The binder covers a largely helical surface on an HTH arsR-type domain-containing protein from Mycoplasmatota. Every structure here is computed, and every gain, loss or tie is an estimate rather than a measurement.

Target sequence: MNQDKAMMFKALSDENRLTILELLIQGETCGCTLIDKLPISQPTMTYHLNYLANAGLITSCKEGIWKKHHVDKAKIDELIDFLTALKTSEGTCRHD

Starting minibinder: PSREEMLRATRRAEELLRENGFEVSDKIAELLGKAESLPDDQDDEAMKYFYEALGLFSEEQAREAIRILREQGDEEAAEVIYDMWFNV

Co-folded model of the target and the binder:
């Protein structure tokens, strides 16, 4: 349960991976475009994309020699729900 | 692929490139050593070093390593290098 969320938050805790997610949401879904927009090597891009996919935050499909990548919005909704619960829940004082 | 498979493929690629006259960064061997030295429960950090090491190959070097590996019948190593470098 929280293991999956911890994996997702760990994946989000990297500047390059956050930038990749922003590009994907903006429609830059092709690996070819991603490597042009970040100042990292192509293997390092593969590392980050695999990290995101293993955490469940993106899905990927092969289109020709490149992959297309998409944010898994249901997984994003899971994180939003968790954070919303933290923000809107009023804890009781343990001295009552 | 396993750490063992990635180590073998990348080290073989490095060796073949040098045998064929390419100048290959000495940092590759250093990074592979770091990946190899990590405990089994730190695969994420080891993967980071593997991909960083492979990123020190140029695209030309990565393609040439794959070509030579396939020419020698080592398709398994060639696929590892291809997946790490080009499967983006």

The covered surface centres on target residues Gln42 to Tyr51, which the binder meets with its third helix, fifth helix and tail. Swaps always refer to the binder. Each variant is built on and compared with the incumbent, the best design so far.

## Variant 1

Binder Asp44 packs on target Tyr51, and Lys48 on target Tyr47. Val88 rests against target Gly31 and Gln42 and forms a backbone hydrogen bond with Lys67. Does D44L/K48G/V88L damage the interface?

Prediction: Yes, binding likely suffers, and the starting design stays. Leu44 keeps target Tyr51 and adds a backbone hydrogen bond to Tyr47, while Leu88 moves toward target Met45 and His69. Gly48 hardly reaches target Tyr47, and that lost packing may contribute.

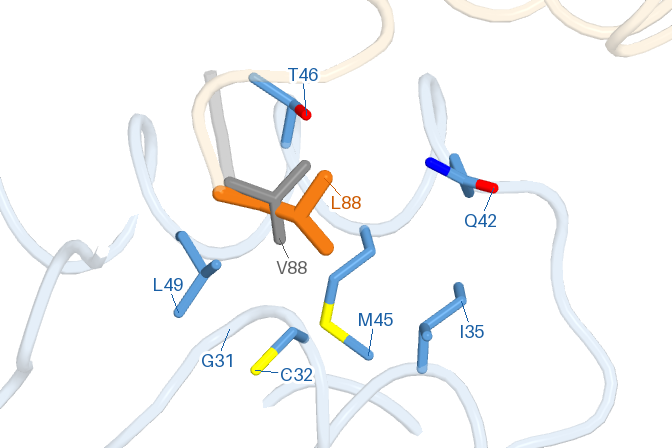
V88L near target Gly31, Gln42 and Met45, with the old side chain gray, the new one orange and target residues blue. Dashes in these pictures mark polar contacts in a single prediction; the text follows the consensus of the predictions, so the two can differ.

## Variant 2

Binder Met47 lies against target Tyr47. Trp85 packs on target Gln42 and Pro43, with a backbone hydrogen bond to Gln42. How does M47K/W85Y affect affinity?

Prediction: Affinity increases, making this the incumbent. Lys47 only grazes target Tyr47, and Tyr85 keeps the tryptophan's contacts. The smaller ring may fit better, but neither swap is tested alone.

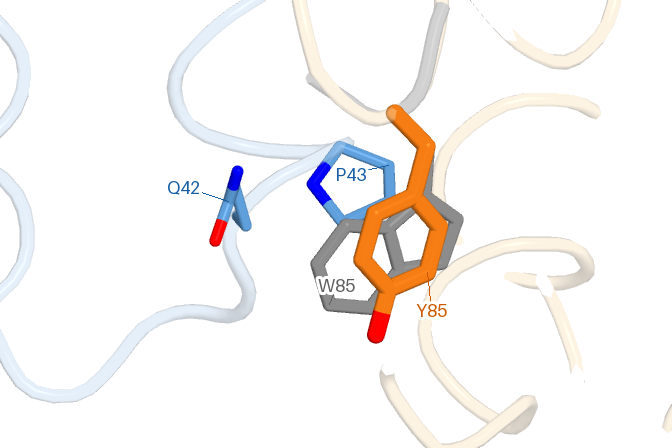
W85Y beside target Gln42 and Pro43.

## Variant 3

Binder Tyr51 packs on target Pro43, Thr46 and Tyr47 and hydrogen-bonds to Asn50. Binder Leu54 also meets target Pro43. Does Y51L/L54M help or harm binding?

Prediction: It harms binding greatly, and no reliable bound arrangement emerges. Leucine lacks tyrosine's broad ring and hydroxyl, so it probably cannot bridge the same target residues, though Met54 may share the blame.

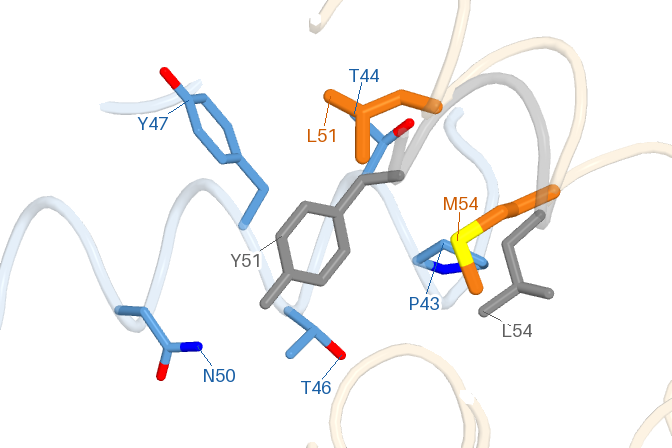
Y51L/L54M near target Pro43, Thr46, Tyr47 and Asn50.

## Variant 4

Binder Thr10 and Glu19, in the first helix, and Phe57, in a loop, have no lasting contact with the target. Where does T10V/E19Q/F57M land relative to the incumbent?

Prediction: Above it, so all three swaps carry forward. The new residues also stay clear of the target, although binder Val88 picks up packing on target Trp66. Any benefit is presumably indirect, perhaps through the binder's fold.

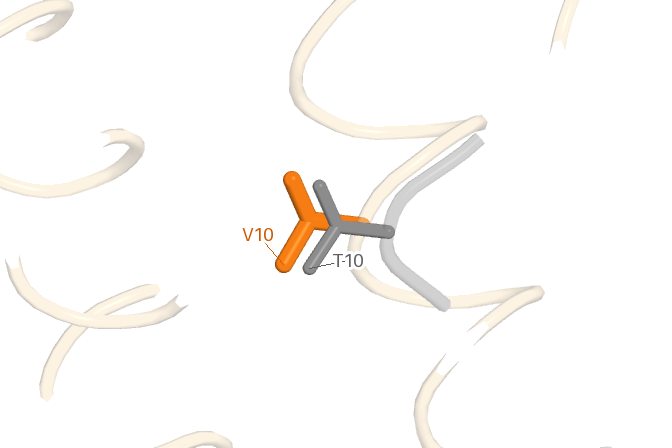
T10V, with no target residue close enough to show.

## Variant 5

Binder loop residues Asp41 and Gln42, along with Phe50 in the third helix, make no steady target contact. Does D41S/Q42E/F50I bring stronger binding?

Prediction: Yes, stronger binding is expected, and this becomes the incumbent. None of the replacements engages the target, so contacts do not explain the gain. The swaps might adjust how the third helix sits.

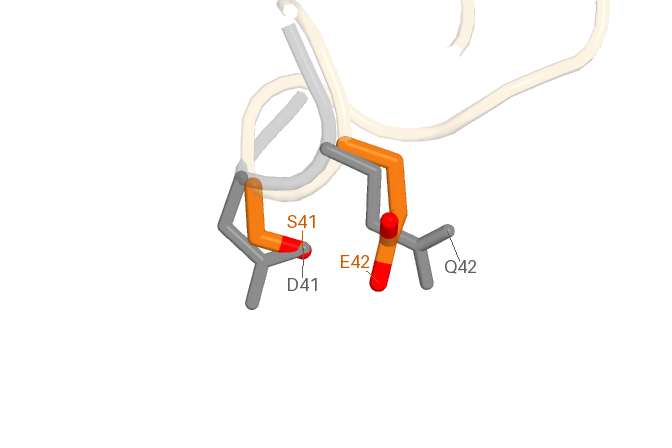
D41S/Q42E, with no target residue in range.

## Variant 6

Binder Glu14 in the first helix and Ile68 in the fourth lie outside the interface. Is binding tighter or looser after E14V/I68L?

Prediction: Neither, really, so the incumbent stays. Both new side chains remain off the target, and the binder appears to tolerate them.

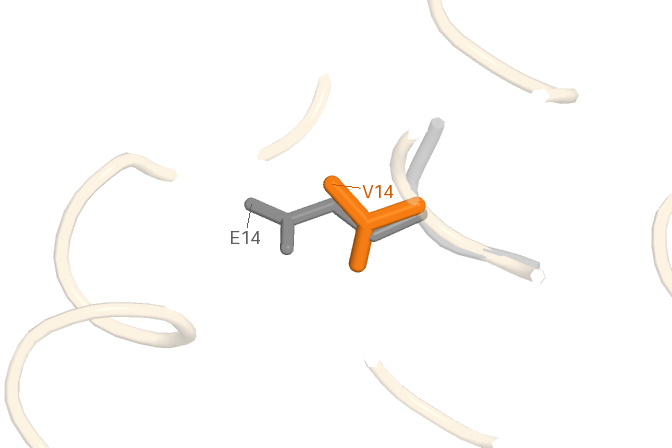
E14V, with no target residue nearby.

## Variant 7

Binder Gly55 skims target Ser41 and Pro43, Met84 has a backbone hydrogen bond to target Thr46, and Asn87 brushes target Thr46, Lys62 and Lys67. Does G55S/M84L/N87D damage the interface?

Prediction: Yes, binding likely suffers badly. Ser55 hydrogen-bonds to target Ser41 and Thr44, Asp87 forms a salt bridge with target Lys67, and Leu84 keeps its backbone bond. However, backbone hydrogen bonds vanish between binder Asp44 and target Tyr47 and between binder Tyr85 and target Gln42. The new polar contacts may come at the cost of overall fit.

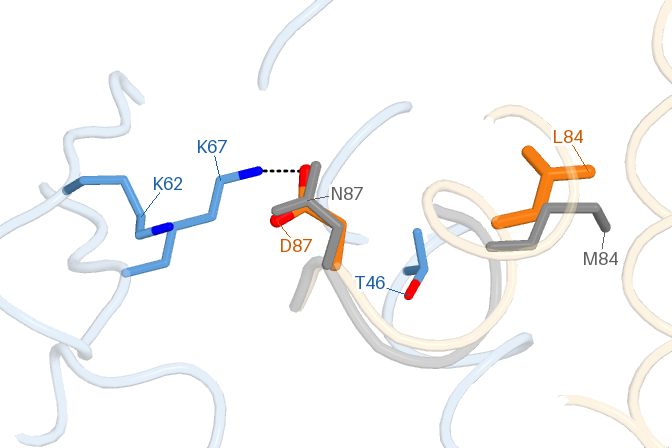
M84L/N87D near target Thr46, Lys62 and Lys67.

## Variant 8

Binder Lys47 grazes target Tyr47, and Glu75 is off the interface. Val88 now packs on target Gly31, Ile35, Gln42 and Met45. What is the effect of K47M/E75T/V88F on affinity?

Prediction: Nothing discernible, and the swaps are dropped. Met47 regains packing on target Tyr47, Phe88 adds target Thr46 to valine's contacts, and Thr75 stays clear. This mostly nonpolar patch seems to accept a ring at position 88 without rewarding it.

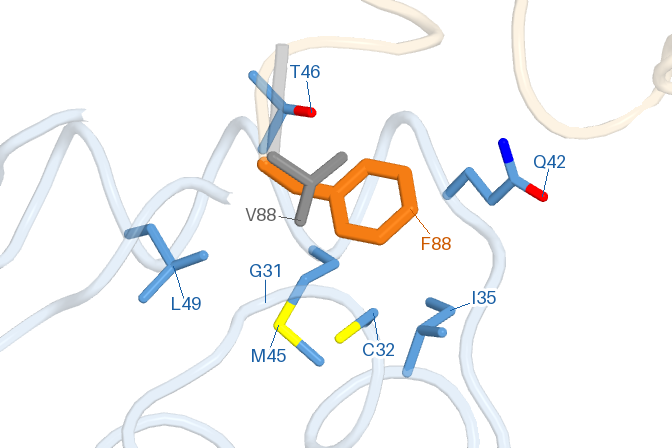
V88F among target Gly31, Ile35, Gln42, Met45 and Thr46.

## Variant 9

Binder Glu4 has no steady target partner, and Lys47 sits at the edge of target Tyr47. Does E4A/K47E help or harm binding?

Prediction: Neither, so the incumbent remains. Ala4 stays away, and Glu47 makes the same glancing contact as lysine. Tolerance of a charge reversal suggests that binder position 47 contributes little.

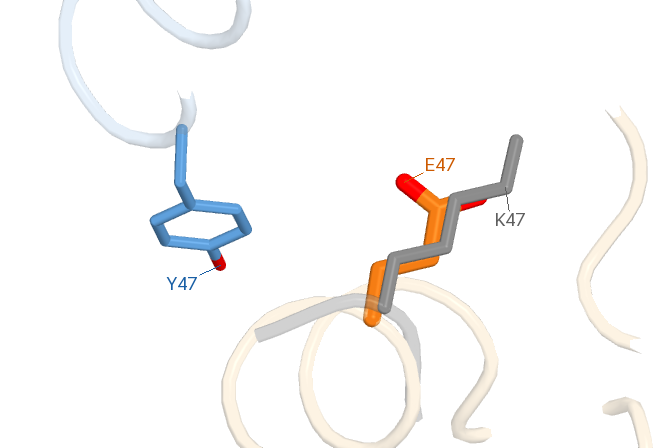
K47E beside target Tyr47.

## Variant 10

Binder Phe86 brushes target Gln42, and Asn87 lightly meets target Thr46, Lys62 and Lys67. Val88 occupies the patch around target Ile35 and Met45. Where does F86S/N87Q/V88L land against the incumbent?

Prediction: Far below it, with no dependable model of the complex. Phe86 may support the binder's own final helix, which a small polar serine would do poorly. Leu88 also appears in the weaker first variant, so the cause remains open.

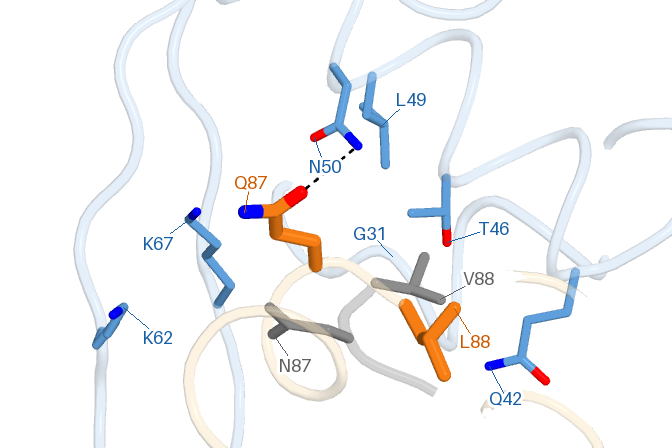
N87Q/V88L near target Gly31, Gln42, Thr46 and Lys67.

## Variant 11

Binder Lys47 skims target Tyr47, while Lys48 packs on it. Tyr85 lies against target Gln42 and Pro43. Does K47R/K48R/Y85L strengthen binding?

Prediction: No, binding weakens sharply. Arg47 remains peripheral, and Arg48 keeps its packing and gains a salt bridge to target Asp14, though close to the like-charged Arg17. Leu85 retains target Pro43 and the backbone bond to Gln42 but stops packing on Gln42. That suggests a flat ring covers this spot better.

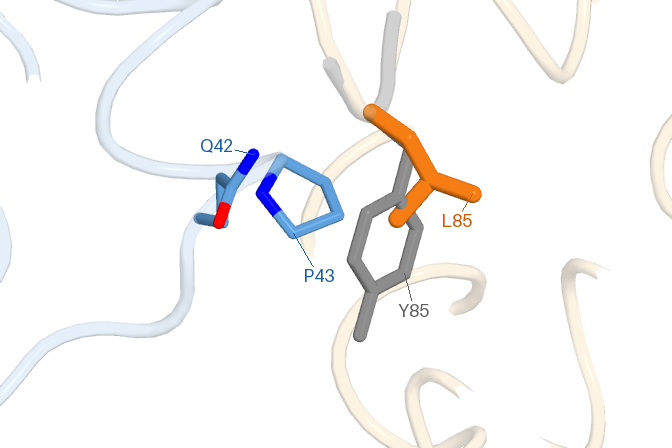
Y85L beside target Gln42 and Pro43.

## Variant 12

Binder Glu52 just reaches target Thr44, Met84 has its backbone bond to target Thr46, and Phe86 grazes target Gln42. Is binding tighter or looser with E52A/M84L/F86A?

Prediction: Much looser. Ala52 loses contact, while Leu84 and Ala86 keep their predecessors' partners. Binder Val88 gains target Thr46, Leu49 and His69, but Asp44 loses its backbone bond to target Tyr47. Changed packing within the binder may be shifting its tail.

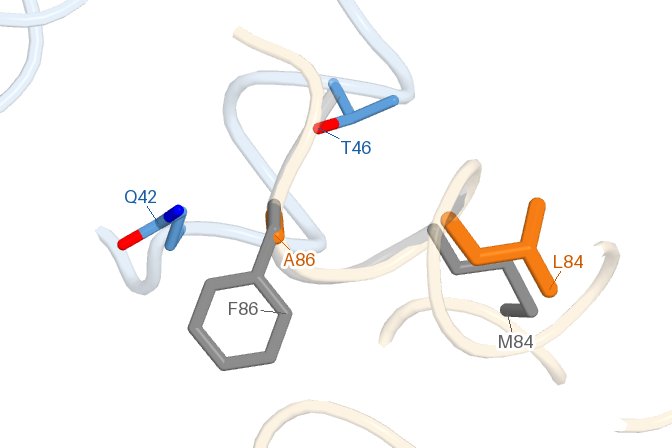
M84L/F86A near target Gln42 and Thr46.

## Variant 13

Binder Lys48 rests on target Tyr47, while Glu79 in the fifth helix has no steady partner. Does K48R/E79Q damage the interface?

Prediction: No, binding likely holds, and the incumbent stays. Arg48 still packs on target Tyr47 and Gln79 remains clear, though binder Val88 loses packing on target Gln42. Either long, basic side chain seems to serve at 48, which points toward Leu85 as the likelier problem in variant 11.

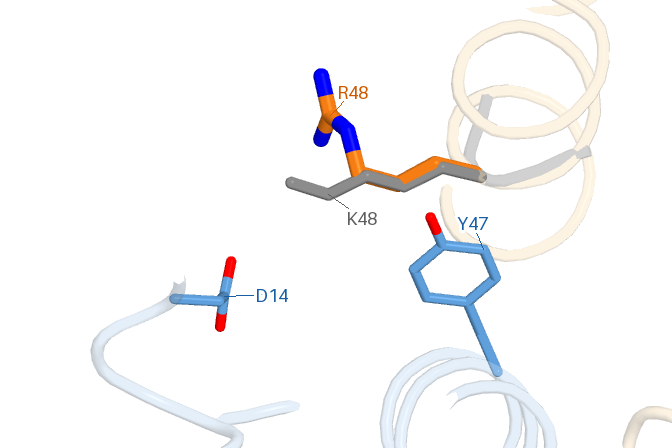
K48R near target Asp14 and Tyr47.

## Variant 14

Binder Leu54 packs on target Pro43, Gly55 skims target Ser41 and Pro43, and Met84 makes a backbone bond to target Thr46. How does L54W/G55M/M84F affect affinity?

Prediction: Affinity drops steeply, and no convincing bound pose is found. All three swaps add bulk near target Pro43 and Thr46, so crowding is a plausible cause.

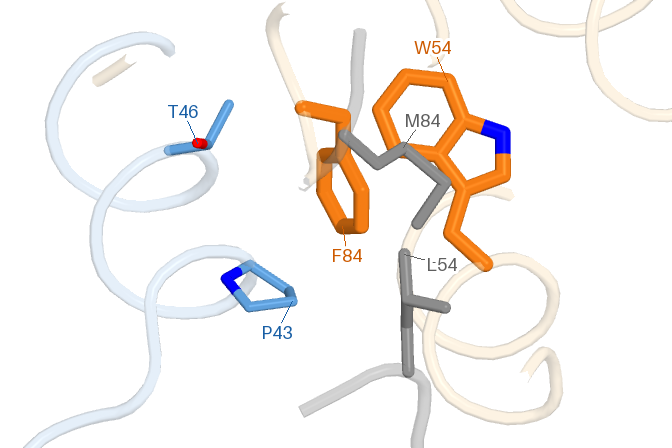
L54W/M84F near target Pro43 and Thr46.

## Variant 15

Binder Lys48 lies on target Tyr47. Gly55 lightly touches target Ser41 and Pro43, as Asn87 does target Thr46, Lys62 and Lys67. Does K48E/G55W/N87W help or harm binding?

Prediction: It harms binding considerably, and the binder shifts position. Glu48 reaches target Thr44 and His48, Trp55 packs on target Gln42 and Pro43, and Trp87 meets target Asn50 and Lys67. Meanwhile binder Leu54 leaves target Pro43, and Met84 loses its bond to target Thr46. The large rings probably displace these established contacts.

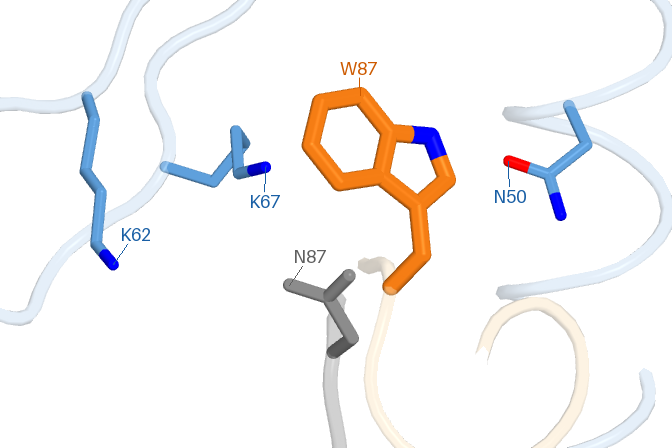
N87W near target Asn50, Lys62 and Lys67.

## Variant 16

Binder Lys48 packs on target Tyr47 and Leu54 on target Pro43, while Phe86 brushes target Gln42. Where does K48R/L54I/F86H land relative to the incumbent?

Prediction: Far below it. Arg48 and Ile54 keep the same partners, and His86 grazes target Gln42 and Ile65, so the contacts offer little explanation. Since Arg48 is tolerated in variant 13, suspicion falls on isoleucine's different branching or histidine's greater polarity.

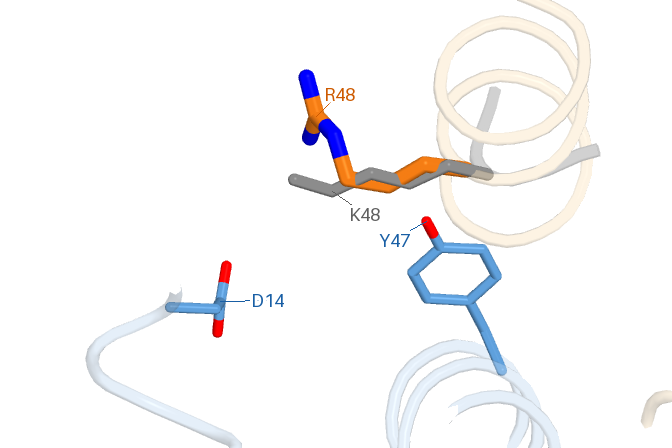
K48R beside target Tyr47 and Asp14.

## Variant 17

Binder Glu52 grazes target Thr44, Met84 forms a backbone bond to target Thr46, and Val88 packs on target Gly31, Ile35, Gln42 and Met45. Does E52T/M84R/V88I give stronger binding?

Prediction: No, binding weakens greatly. Thr52 loses contact, and Ile88 gives up target Met45 while gaining backbone hydrogen bonds to Lys67 and His69. Arg84 keeps its backbone bond, but binder Asp44 loses its own to target Tyr47. Every variant replacing Met84 fares badly, hinting that its side chain matters, although it never changes alone.

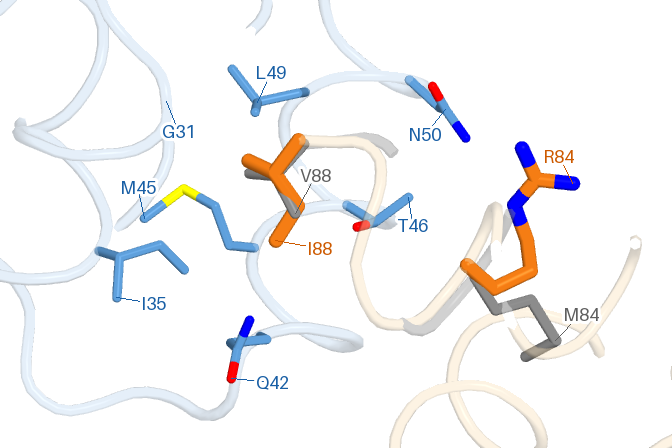
M84R/V88I near target Gly31, Ile35, Met45 and Thr46.

## What the predictions favor

The best design is variant 5, which carries T10V/E19Q/D41S/Q42E/M47K/F50I/F57M/W85Y. It is predicted to bind far better than the starting design, with a confidently modelled interface.

Final sequence: PSREEMLRAVRRAEELLRQNGFEVSDKIAELLGKAESLPDSEDDEAKKYIYEALGLMSEEQAREAIRILREQGDEEAAEVIYDMYFNV

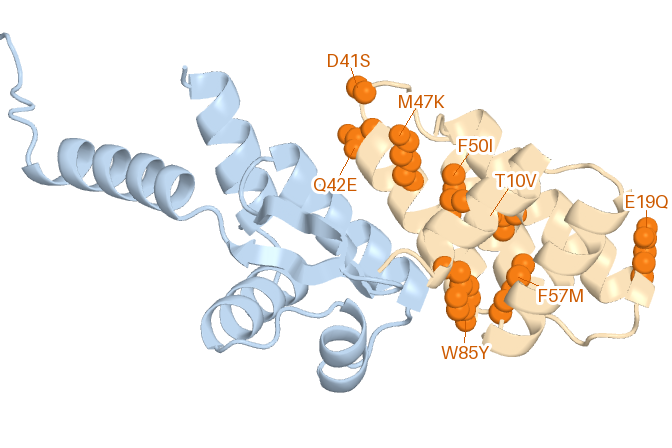
The final complex, with the target pale blue, the binder pale orange and side chains that differ from the start as orange spheres.

Because swaps come in groups, each preference is an inference. The predictions favor binder Tyr51 spanning target Pro43, Thr46 and Tyr47 and hydrogen-bonding to Asn50, with Leu54 and an aromatic ring at 85 also covering target Pro43. They favor a long side chain, lysine or arginine, at binder position 48 against target Tyr47, and retain Asp44 beside target Tyr51. At the binder's far end they favor Met84 by target Thr46, Phe86, and valine or phenylalanine at 88 on the patch around target Ile35 and Met45.

Binder position 47 appears permissive, and positions outside the interface are worth exploring. The predictions argue against enlarging Gly55, replacing Asn87, stripping rings from binder positions 51, 85 or 86, and adding salt bridges or bulk at the expense of the existing fit.